# Mutating a minibinder against the RNA 2'-phosphotransferase KptA

The starting design is a helical, 90-residue minibinder modeled against the RNA 2'-phosphotransferase KptA from Klosneuvirinae.

Target sequence: MGVCIINFKTFIMQSNYYYTGLSKALTWLLRHHAVEQGLKISEDGYVLWDDISKMEQFKQYTLSDVKYVVNTNDKKRFGIKEENGKLYIRANQGHSHEVASKIKQDELLTKITEPLDMIVHGTTYQAFREIQKTGLKRMGRAQIHFAVDDNFVTGNQQQSGIRGNCQVLVYLDMKKAMDDGIEFYISENKVVLSPGVGEEGIIEPKYFKKVIDKKSGKIIL

Starting binder: DEIDEDVERILDNADDEFFVEFVEILFGGDDADLVRRLYRRGERRRIRRELRRLLRLYLFVVENDDDDDDDDAYDEYFRMRRRLLRILRQ

The predicted pose of the binder on its target:
């Protein structure tokens, strides 16, 4: 009992094997293997489609197939952009360490060279007990995060760089810290980041300008 | 198990449109034509073993949900595909 070739190909396309295979191949490449495969990858993760399409495992796919996968992926795994008539593709998230080291995955960070008017770190009273003794620590994983204003205390704005449920606000003397060689960076969404000093990534309490209780506004320190 | 059953169903019917289409999906173009030709010409036992492993890996990779990091499985699939084509093109 034969099935029409047109019907079978339609079944395969609808049942996902072809396009899911392309999605998995793109994930393999763009998240994990682009550097190993010798592809040029931009700082924001883009790879030229013309370079991808020449690889053995991608020769069977057309640009139309890739656009379809990019546009229909419900997790939005991929981005496409066109520059100067050329098409580029990236994974939007999930990069492994090797690829992540070639791109600025966490954020496009700009080094700050002049102190800002204000930077503030939000924390809990429990964490602050340790922070007032030893300082702010990056804890080996993340940079220390700061918001660039405290409008959330007096206003009603969503605030990048501060957790919504913080209890204690630590205001940093940014000029003093920078004069002593502490580096700060700012992200596109206005989060200030510092690696701190040394392997532990510490910003010592001598750089705290003031500390307030968020709820009452009272100065703690 | 379910993947293994599907693999054997596909491989048992070399002239079936399912076999023809899966080989096209795995390889494409001239390479798919080469694989289909050699499979039909009586090199079936050797090629079948390699195709079974390759197709099993492919189905495992594509039928897995968004768990995402079947990178090892896809990488193994890709390397096995490349090796098979190198052997067949000799």
């Amino acid at each position: 009992m034969g099935v029409c070739i047109i019907n079978f190909k339609t079944f395969i396309m609808q049942s996902n094997y072809y396009y899911t295979g392309l999605s998995k191949a793109l994930t393999w490449l763009l998240r994990h293997h682009a550097v190993e495969q010798g592809l040029k990858i931009s700082e924001d993760g883009y790879v030229l489609w013309d370079d991808i399409s020449k690889m053995e495992q991608f020769k069977q796919y057309t640009l139309s197939d890739v656009k379809y996968v990019v546009n229909t992926n419900d997790k939005k795994r991929f981005g496409i952009k066109e520059e100067n008539g050329k098409l580029y593709i990236r994974a939007n998230q999930g990069h492994s360490h090797e690829v992540a080291s070639k791109i600025k995955q966490d954020e496009l960070l700009t080094k700050i060279t002049e102190p800002l008017d204000m930077i503030v770190h939000g924390t809990t009273y429990q964490a602050f007990r340790e922070i007032q003794k030893t300082g702010l620590k990056r804890m080996g994983r993340a940079q220390i995060h700061f918001a660039v204003d405290d409008n959330f205390v007096t206003g009603n704005q969503q605030q990048s760089g501060i957790r919504g449920n913080c209890q204690v606000l630590v205001y940093l003397d940014m000029k003093k810290a920078m004069d002593d060689g502490i580096e700060f960076y700012i992200s596109e969404n206005k989060v200030v980041l510092s690696p701190g000093v040394g392997e532990e990534g510490i910003i010592e309490p001598k750089y705290f300008k003031k500390v307030i209780d968020k709820k009452s506004g009272k100065i703690i320190l | 198990d379910e993947i293994d059953e599907d693999v054997e169903r596909i491989l048992d019917n070399a002239d079936d449109e399912f076999f023809v289409e899966f080989v096209e999906i795995l390889f494409g173009g001239d390479d798919a034509d080469l694989v289909r030709r050699l499979y039909r010409r009586g090199e079936r036992r050797r090629i079948r073993r390699e195709l079974r492993r390759l197709l099993r890996l492919y189905l495992f990779v594509v039928e897995n949900d968004d768990d995402d990091d079947d990178d090892d499985a896809y990488d193994e699939y890709f390397r096995m595909r490349r090796r098979l084509l190198r052997i067949l093109r000799q």

Binder helix 2 rests on target F8, K9, I12 and Y17, helix 4 lies along target Y17, T20, G21 and K24, and helix 5 covers target W28 and its surroundings, reaching E56 and Q57. All structures here are computed, so every effect on binding is a prediction, not a measurement. Each trial mutates the baseline, the best design so far.

## Trial 1: N64P and D75E

Binder loop residue N64 grazes target K24, while D75 in helix 5 hydrogen bonds to target W28. Predicted affinity falls steeply with N64P and D75E, and no reliable pose emerges. Proline may constrain the loop, or the longer glutamate may fit poorly beside the indole.

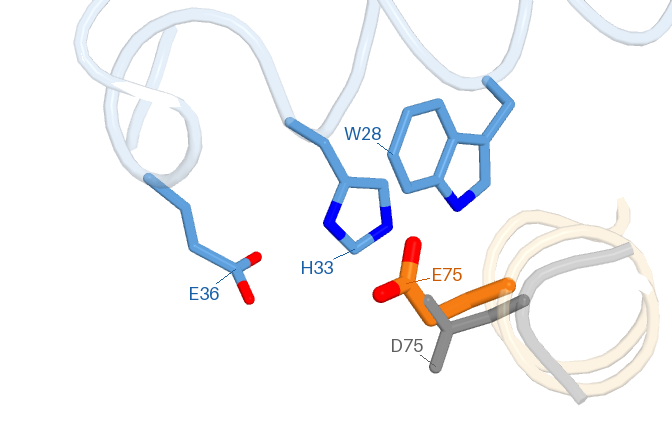
D75E overlaid on the earlier pose near target W28, H33 and E36, with the old side chain gray, the new one orange and target residues blue. Throughout, dashed lines are the polar contacts of just the one model drawn; the text goes by what most predictions agree on, which may be fewer bonds.

## Trial 2: Y58V and V62F

In binder helix 4, Y58 hydrogen bonds to the backbone of target Y17 and lies against G21; V62 touches target Y17 and T20. The variant ranks far worse and cannot be placed with confidence. Valine lacks tyrosine's reach and hydroxyl, and phenylalanine may crowd a snug site.

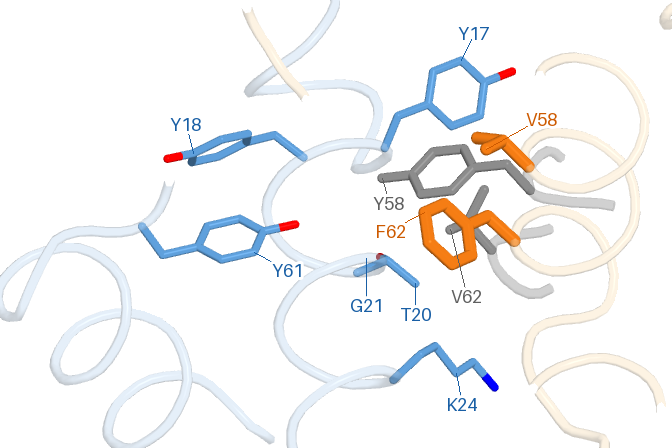
Y58V and V62F overlaid on the earlier pose near target Y17, T20, G21 and K24.

## Trial 3: E63N and R89Y

Binder E63, in helix 4, packs against and hydrogen bonds to target Y17, and R89 in helix 5 forms a salt bridge with target E56. The score is about level, so the starting design remains the baseline. N63 keeps both interactions, while Y89 finds no stable partner. New salt bridges from binder D68 to target R141 and binder D70 to target K24 may offset that loss.

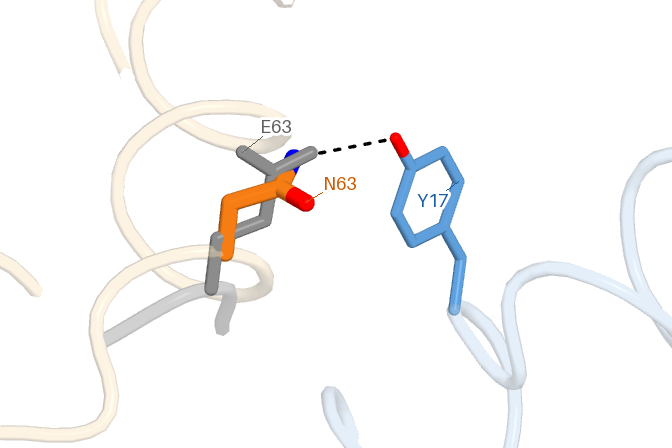
E63N beside target Y17, with the old binder overlaid on the new pose.

## Trial 4: D75S and F78L

Both positions lie in binder helix 5, where D75 hydrogen bonds to target W28 and F78 contacts target W28 and Q57. Together, D75S and F78L are predicted to boost binding, and both enter the baseline. The smaller residues preserve these contacts, and binder D70 gains a salt bridge to target R31, plus packing and a hydrogen bond with H32. Less bulk may let the helix and preceding loop settle, though neither mutation can be credited alone.

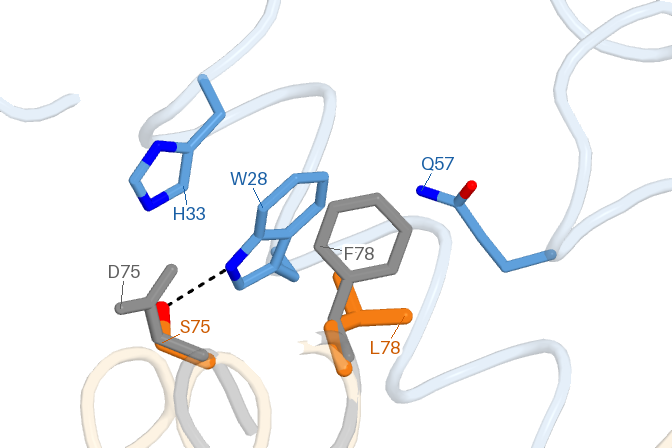
D75S and F78L near target W28, H33 and Q57, with the old binder overlaid on the new pose.

## Trial 5: F18N and N64Q

In this baseline, binder F18 in helix 2 has no persistent target contact, and N64 makes a backbone hydrogen bond to target K24. Predicted affinity hardly moves, and neither mutation is kept. N18 is likewise unengaged, and Q64 only brushes the lysine. The binder's acidic loop trades partners, with D69 replacing D67 and D70 at target R31, which suggests it has several comparable arrangements.

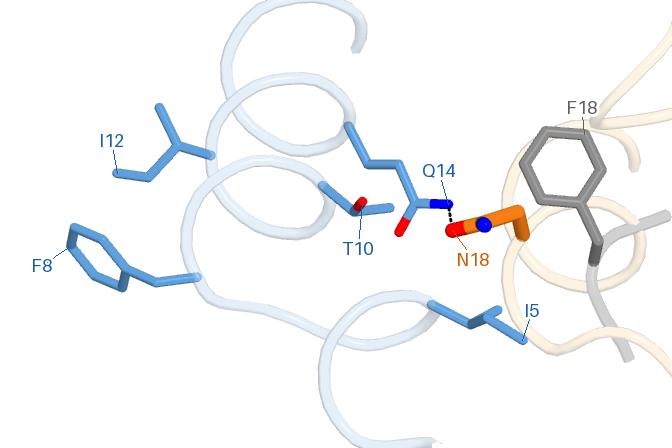
F18N near target I5, F8 and I12.

## Trial 6: F22I and E63R

Binder F22, in helix 2, and E63 both lie against target Y17, with E63 also hydrogen bonding to it. The pair is computed to be roughly neutral, leaving the baseline unchanged. I22 contacts target F8 instead, as do binder I25 and L55. R63 retains both interactions with the tyrosine, so a negative charge appears unnecessary there.

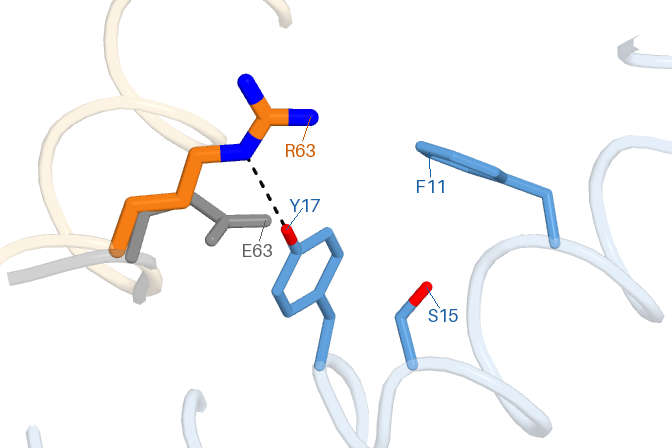
E63R near target F11, S15 and Y17.

## Trial 7: D70K and L85M

Binder loop residue D70 forms salt bridges with target R31 and R141 and engages H32, whereas L85 in helix 5 just reaches target E56. This variant is inferior by the score and is dropped. Neither new residue holds a contact, and binder D71 and Y74 lose packing against target H33 and K24, respectively. Placing a lysine among arginines is the likelier cause.

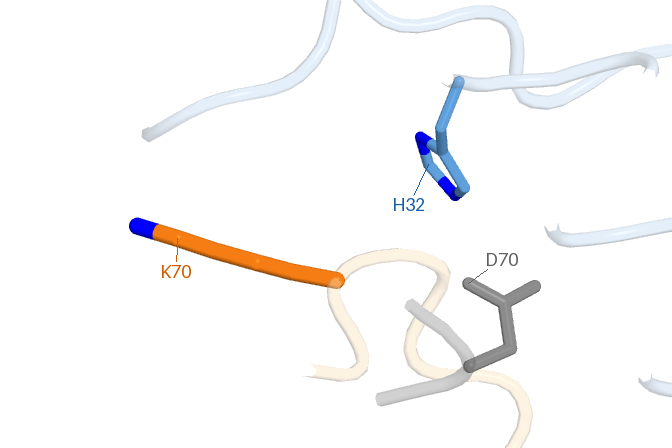
D70K beside target H32, with the old binder overlaid on the new pose.

## Trial 8: G28E and E63P

G28, in a binder loop, skims target Q60, while E63 holds its contacts with target Y17. The mutations are predicted to diminish binding sharply, and the model yields no dependable pose. Proline lacks the amide hydrogen a helix needs and may distort the end of helix 4; losing a flexible glycine could also strain the loop.

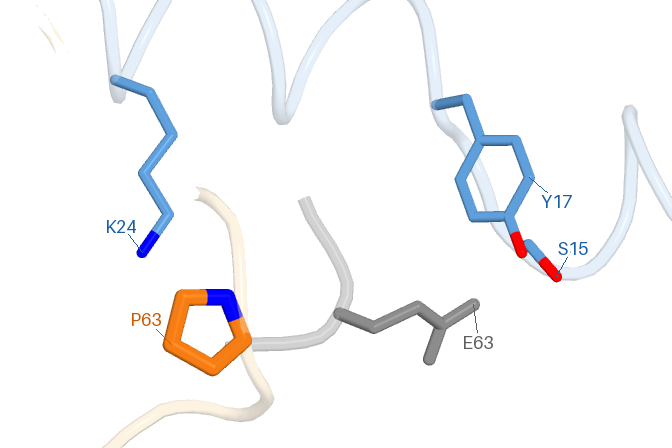
E63P overlaid on the earlier pose near target S15, Y17 and K24.

## Trial 9: Y58R and D67E

Binder Y58 hydrogen bonds to the backbone of target Y17 and covers G21. Binder loop residue D67 pairs with target R31 and R77 and makes a backbone hydrogen bond to R141. The variant ranks worse, and the baseline stands. E67 preserves all of this, but R58 merely rests on target Y17, and binder E63 stops packing there. Losing tyrosine's fit probably matters most, consistent with the Y58V trial.

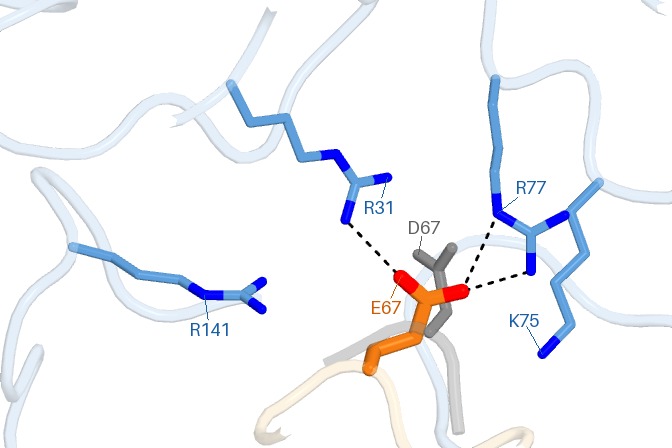
D67E among target R31, K75, R77 and R141.

## Trial 10: E21T and E63M

Binder E21, in helix 2, now lacks a lasting target contact, while E63 still packs against and hydrogen bonds to target Y17. Predicted affinity rises, and both mutations are carried forward. The pose shifts: T21 meets target F8 and K9, binder F22 and I25 join it on F8, and binder F18 reaches target N7. M63 packs on target Y17 without a hydrogen bond, and backbone hydrogen bonds to target Q60 and K24 disappear. Replacing charges with less polar side chains plausibly suits this aromatic surface, although their separate contributions are unknown.

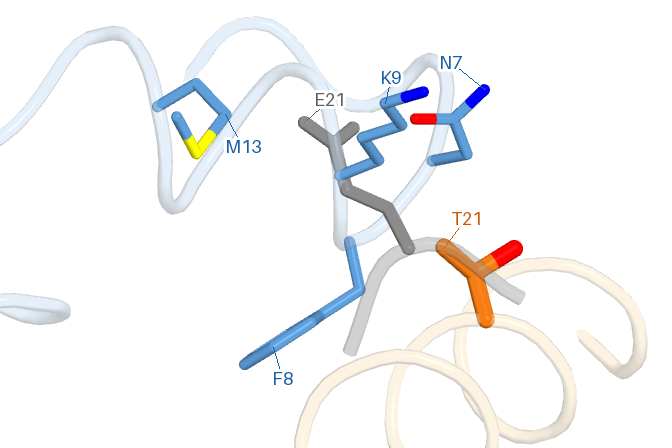
E21T near target N7, F8, K9 and M13.

## Trial 11: D66E and L78A

Binder loop residue D66 holds target R77 through a salt bridge and a backbone hydrogen bond, and L78 contacts target W28 and Q57. The ranking is essentially unchanged, as is the baseline. E66 releases the arginine and A78 only grazes the glutamine, while binder N64 regains its backbone hydrogen bond to target K24. Neither original side chain seems indispensable.

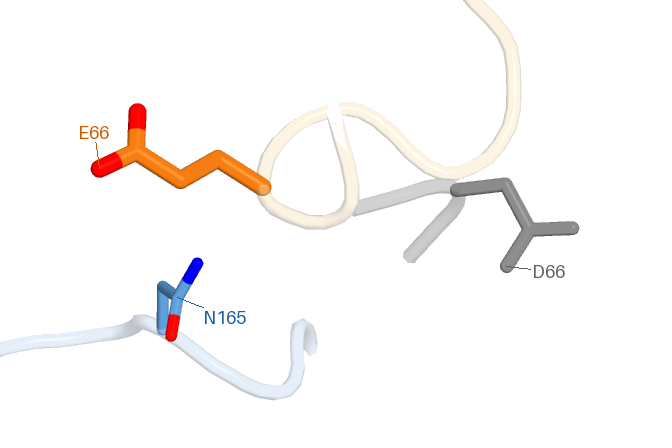
D66E near target N165, with the old binder overlaid on the new pose.

## Trial 12: D31M and D66N

D31, in binder helix 3, sits near the similarly charged target E56, while D66 pairs with target R77. No clear change in binding is predicted, and the pair is not adopted. M31 has no consistent partner, and N66 barely reaches target N165. Binder Y58 loses its hydrogen bond but gains packing on target F8, and binder R89 loses its salt bridge. Relief of repulsion may balance the losses.

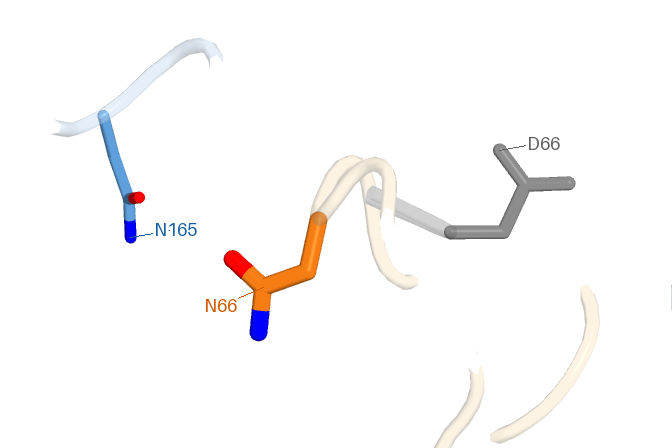
D66N near target N165, with the old binder overlaid on the new pose.

## Trial 13: F22I and R81W

Binder F22 now lies on target F8; R81, in helix 5, hydrogen bonds to the backbone of target E56 and rests against Q57. The combination is computed to be strongly unfavorable. In a shifted pose, I22 still touches target F8, while W81 packs on target E56 and Q57 without the hydrogen bond. Binder F18, L59 and L85 lose contacts. A bulky indole on this polar patch is the likelier problem, since F22I was tolerated earlier, albeit in a different background.

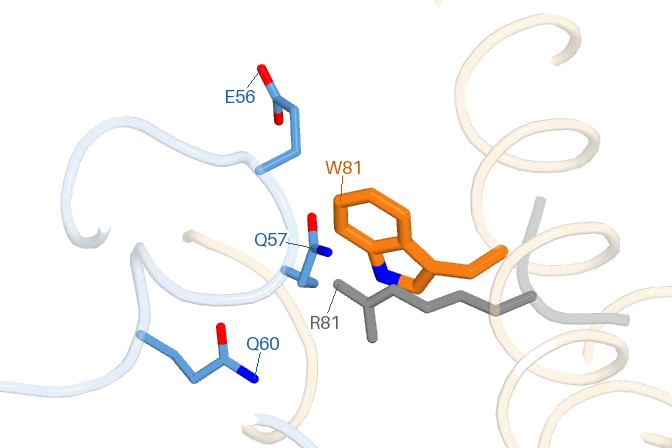
R81W near target E56, Q57 and Q60.

## Trial 14: I10S and Y74D

I10, in binder helix 1, touches target F11, and Y74 in helix 5 spans target K24, A25 and W28. By the score the variant is far inferior, and its pose is uncertain. Both mutations exchange packing surface for a small polar group, probably leaving the target's aromatic rings poorly covered.

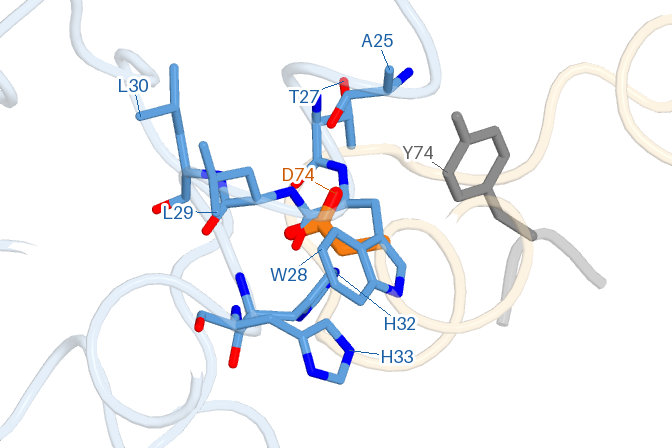
Y74D overlaid on the earlier pose near target A25, W28 and H32.

## Trial 15: L59F and V62R

In binder helix 4, L59 contacts target F11, and V62 sits against target Y17 and T20. Predicted affinity falls a long way. The pose shifts, with F59 moving to target Y17 and R62 keeping valine's partners, while binder I10, F18 and T21 lose packing on target F11, N7 and K9, respectively. Added bulk may displace the binder, as suspected with V62F.

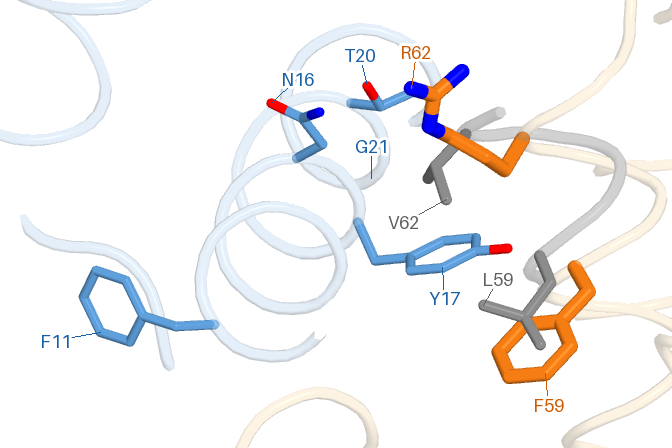
L59F and V62R near target F11, Y17, T20 and G21.

## Trial 16: L59D and D69E

Binder L59 rests on target F11, while loop residue D69 forms a salt bridge with target R31 and both packs against and hydrogen bonds to H32. The pair is computed to be unfavorable and is discarded. The binder shifts, D59 hydrogen bonds to target Y17, and E69 only brushes target R163. Binder F22 and I25 leave target F8. As with L59F, replacing leucine may unseat the hydrophobic patch, though the lost loop contacts could matter too.

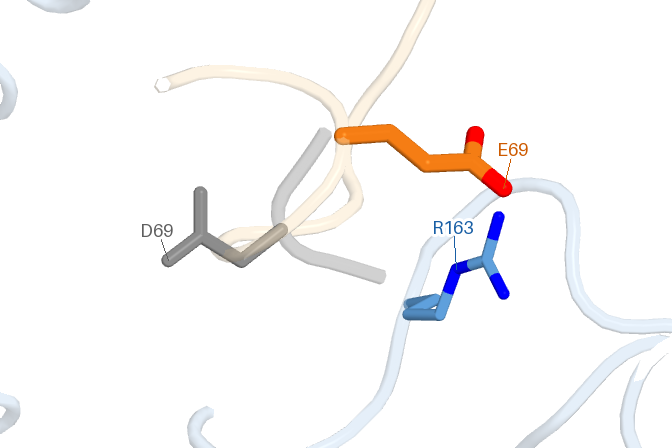
D69E near target R163, with the old binder overlaid on the new pose.

## The resulting design

The best design comes from trial 10 and carries E21T, E63M, D75S and F78L. It ranks far better than the start, and its interface is predicted with confidence.

Final binder: DEIDEDVERILDNADDEFFVTFVEILFGGDDADLVRRLYRRGERRRIRRELRRLLRLYLFVVMNDDDDDDDDAYSEYLRMRRRLLRILRQ

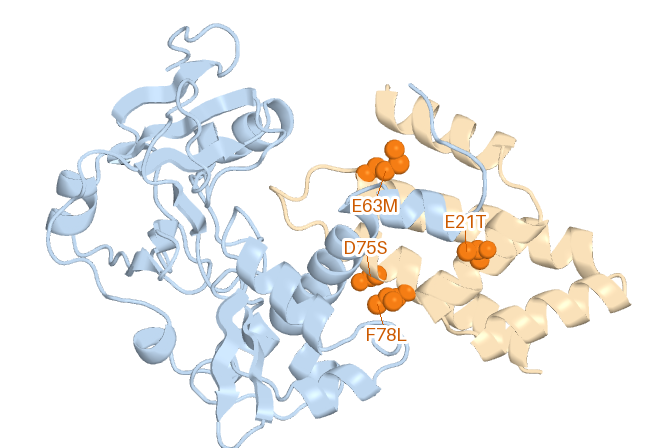
The whole final complex, with the target pale blue, the binder pale orange and side chains that differ from the start as orange spheres.

## What the target wants from a binder

Because mutations came in pairs, preferences at individual positions remain inferences. The predictions favor largely nonpolar cover for target F8, F11 and Y17, supplied by binder I10, T21, F22, I25, L59 and M63. Along helix 4 they favor tyrosine at 58, which reaches the target backbone, and compact valine at 62. Position 63 tolerates varied side chains, with methionine in the best design.

Around target W28, the favored arrangement is aromatic binder Y74, a small hydrogen-bonding residue at 75 and a modest aliphatic one at 78. Binder R81 suits the polar patch at target E56 and Q57. The binder loop facing target R31, K75 and R77 is best kept acidic, notably at 69 and 70, although the salt bridges from binder D66 and R89 appear dispensable.

The predictions argue against proline at binder 63 or 64, extra bulk at 59, 62 or 81, positive charge at 70, and aspartate in place of the packing residues at 59 and 74.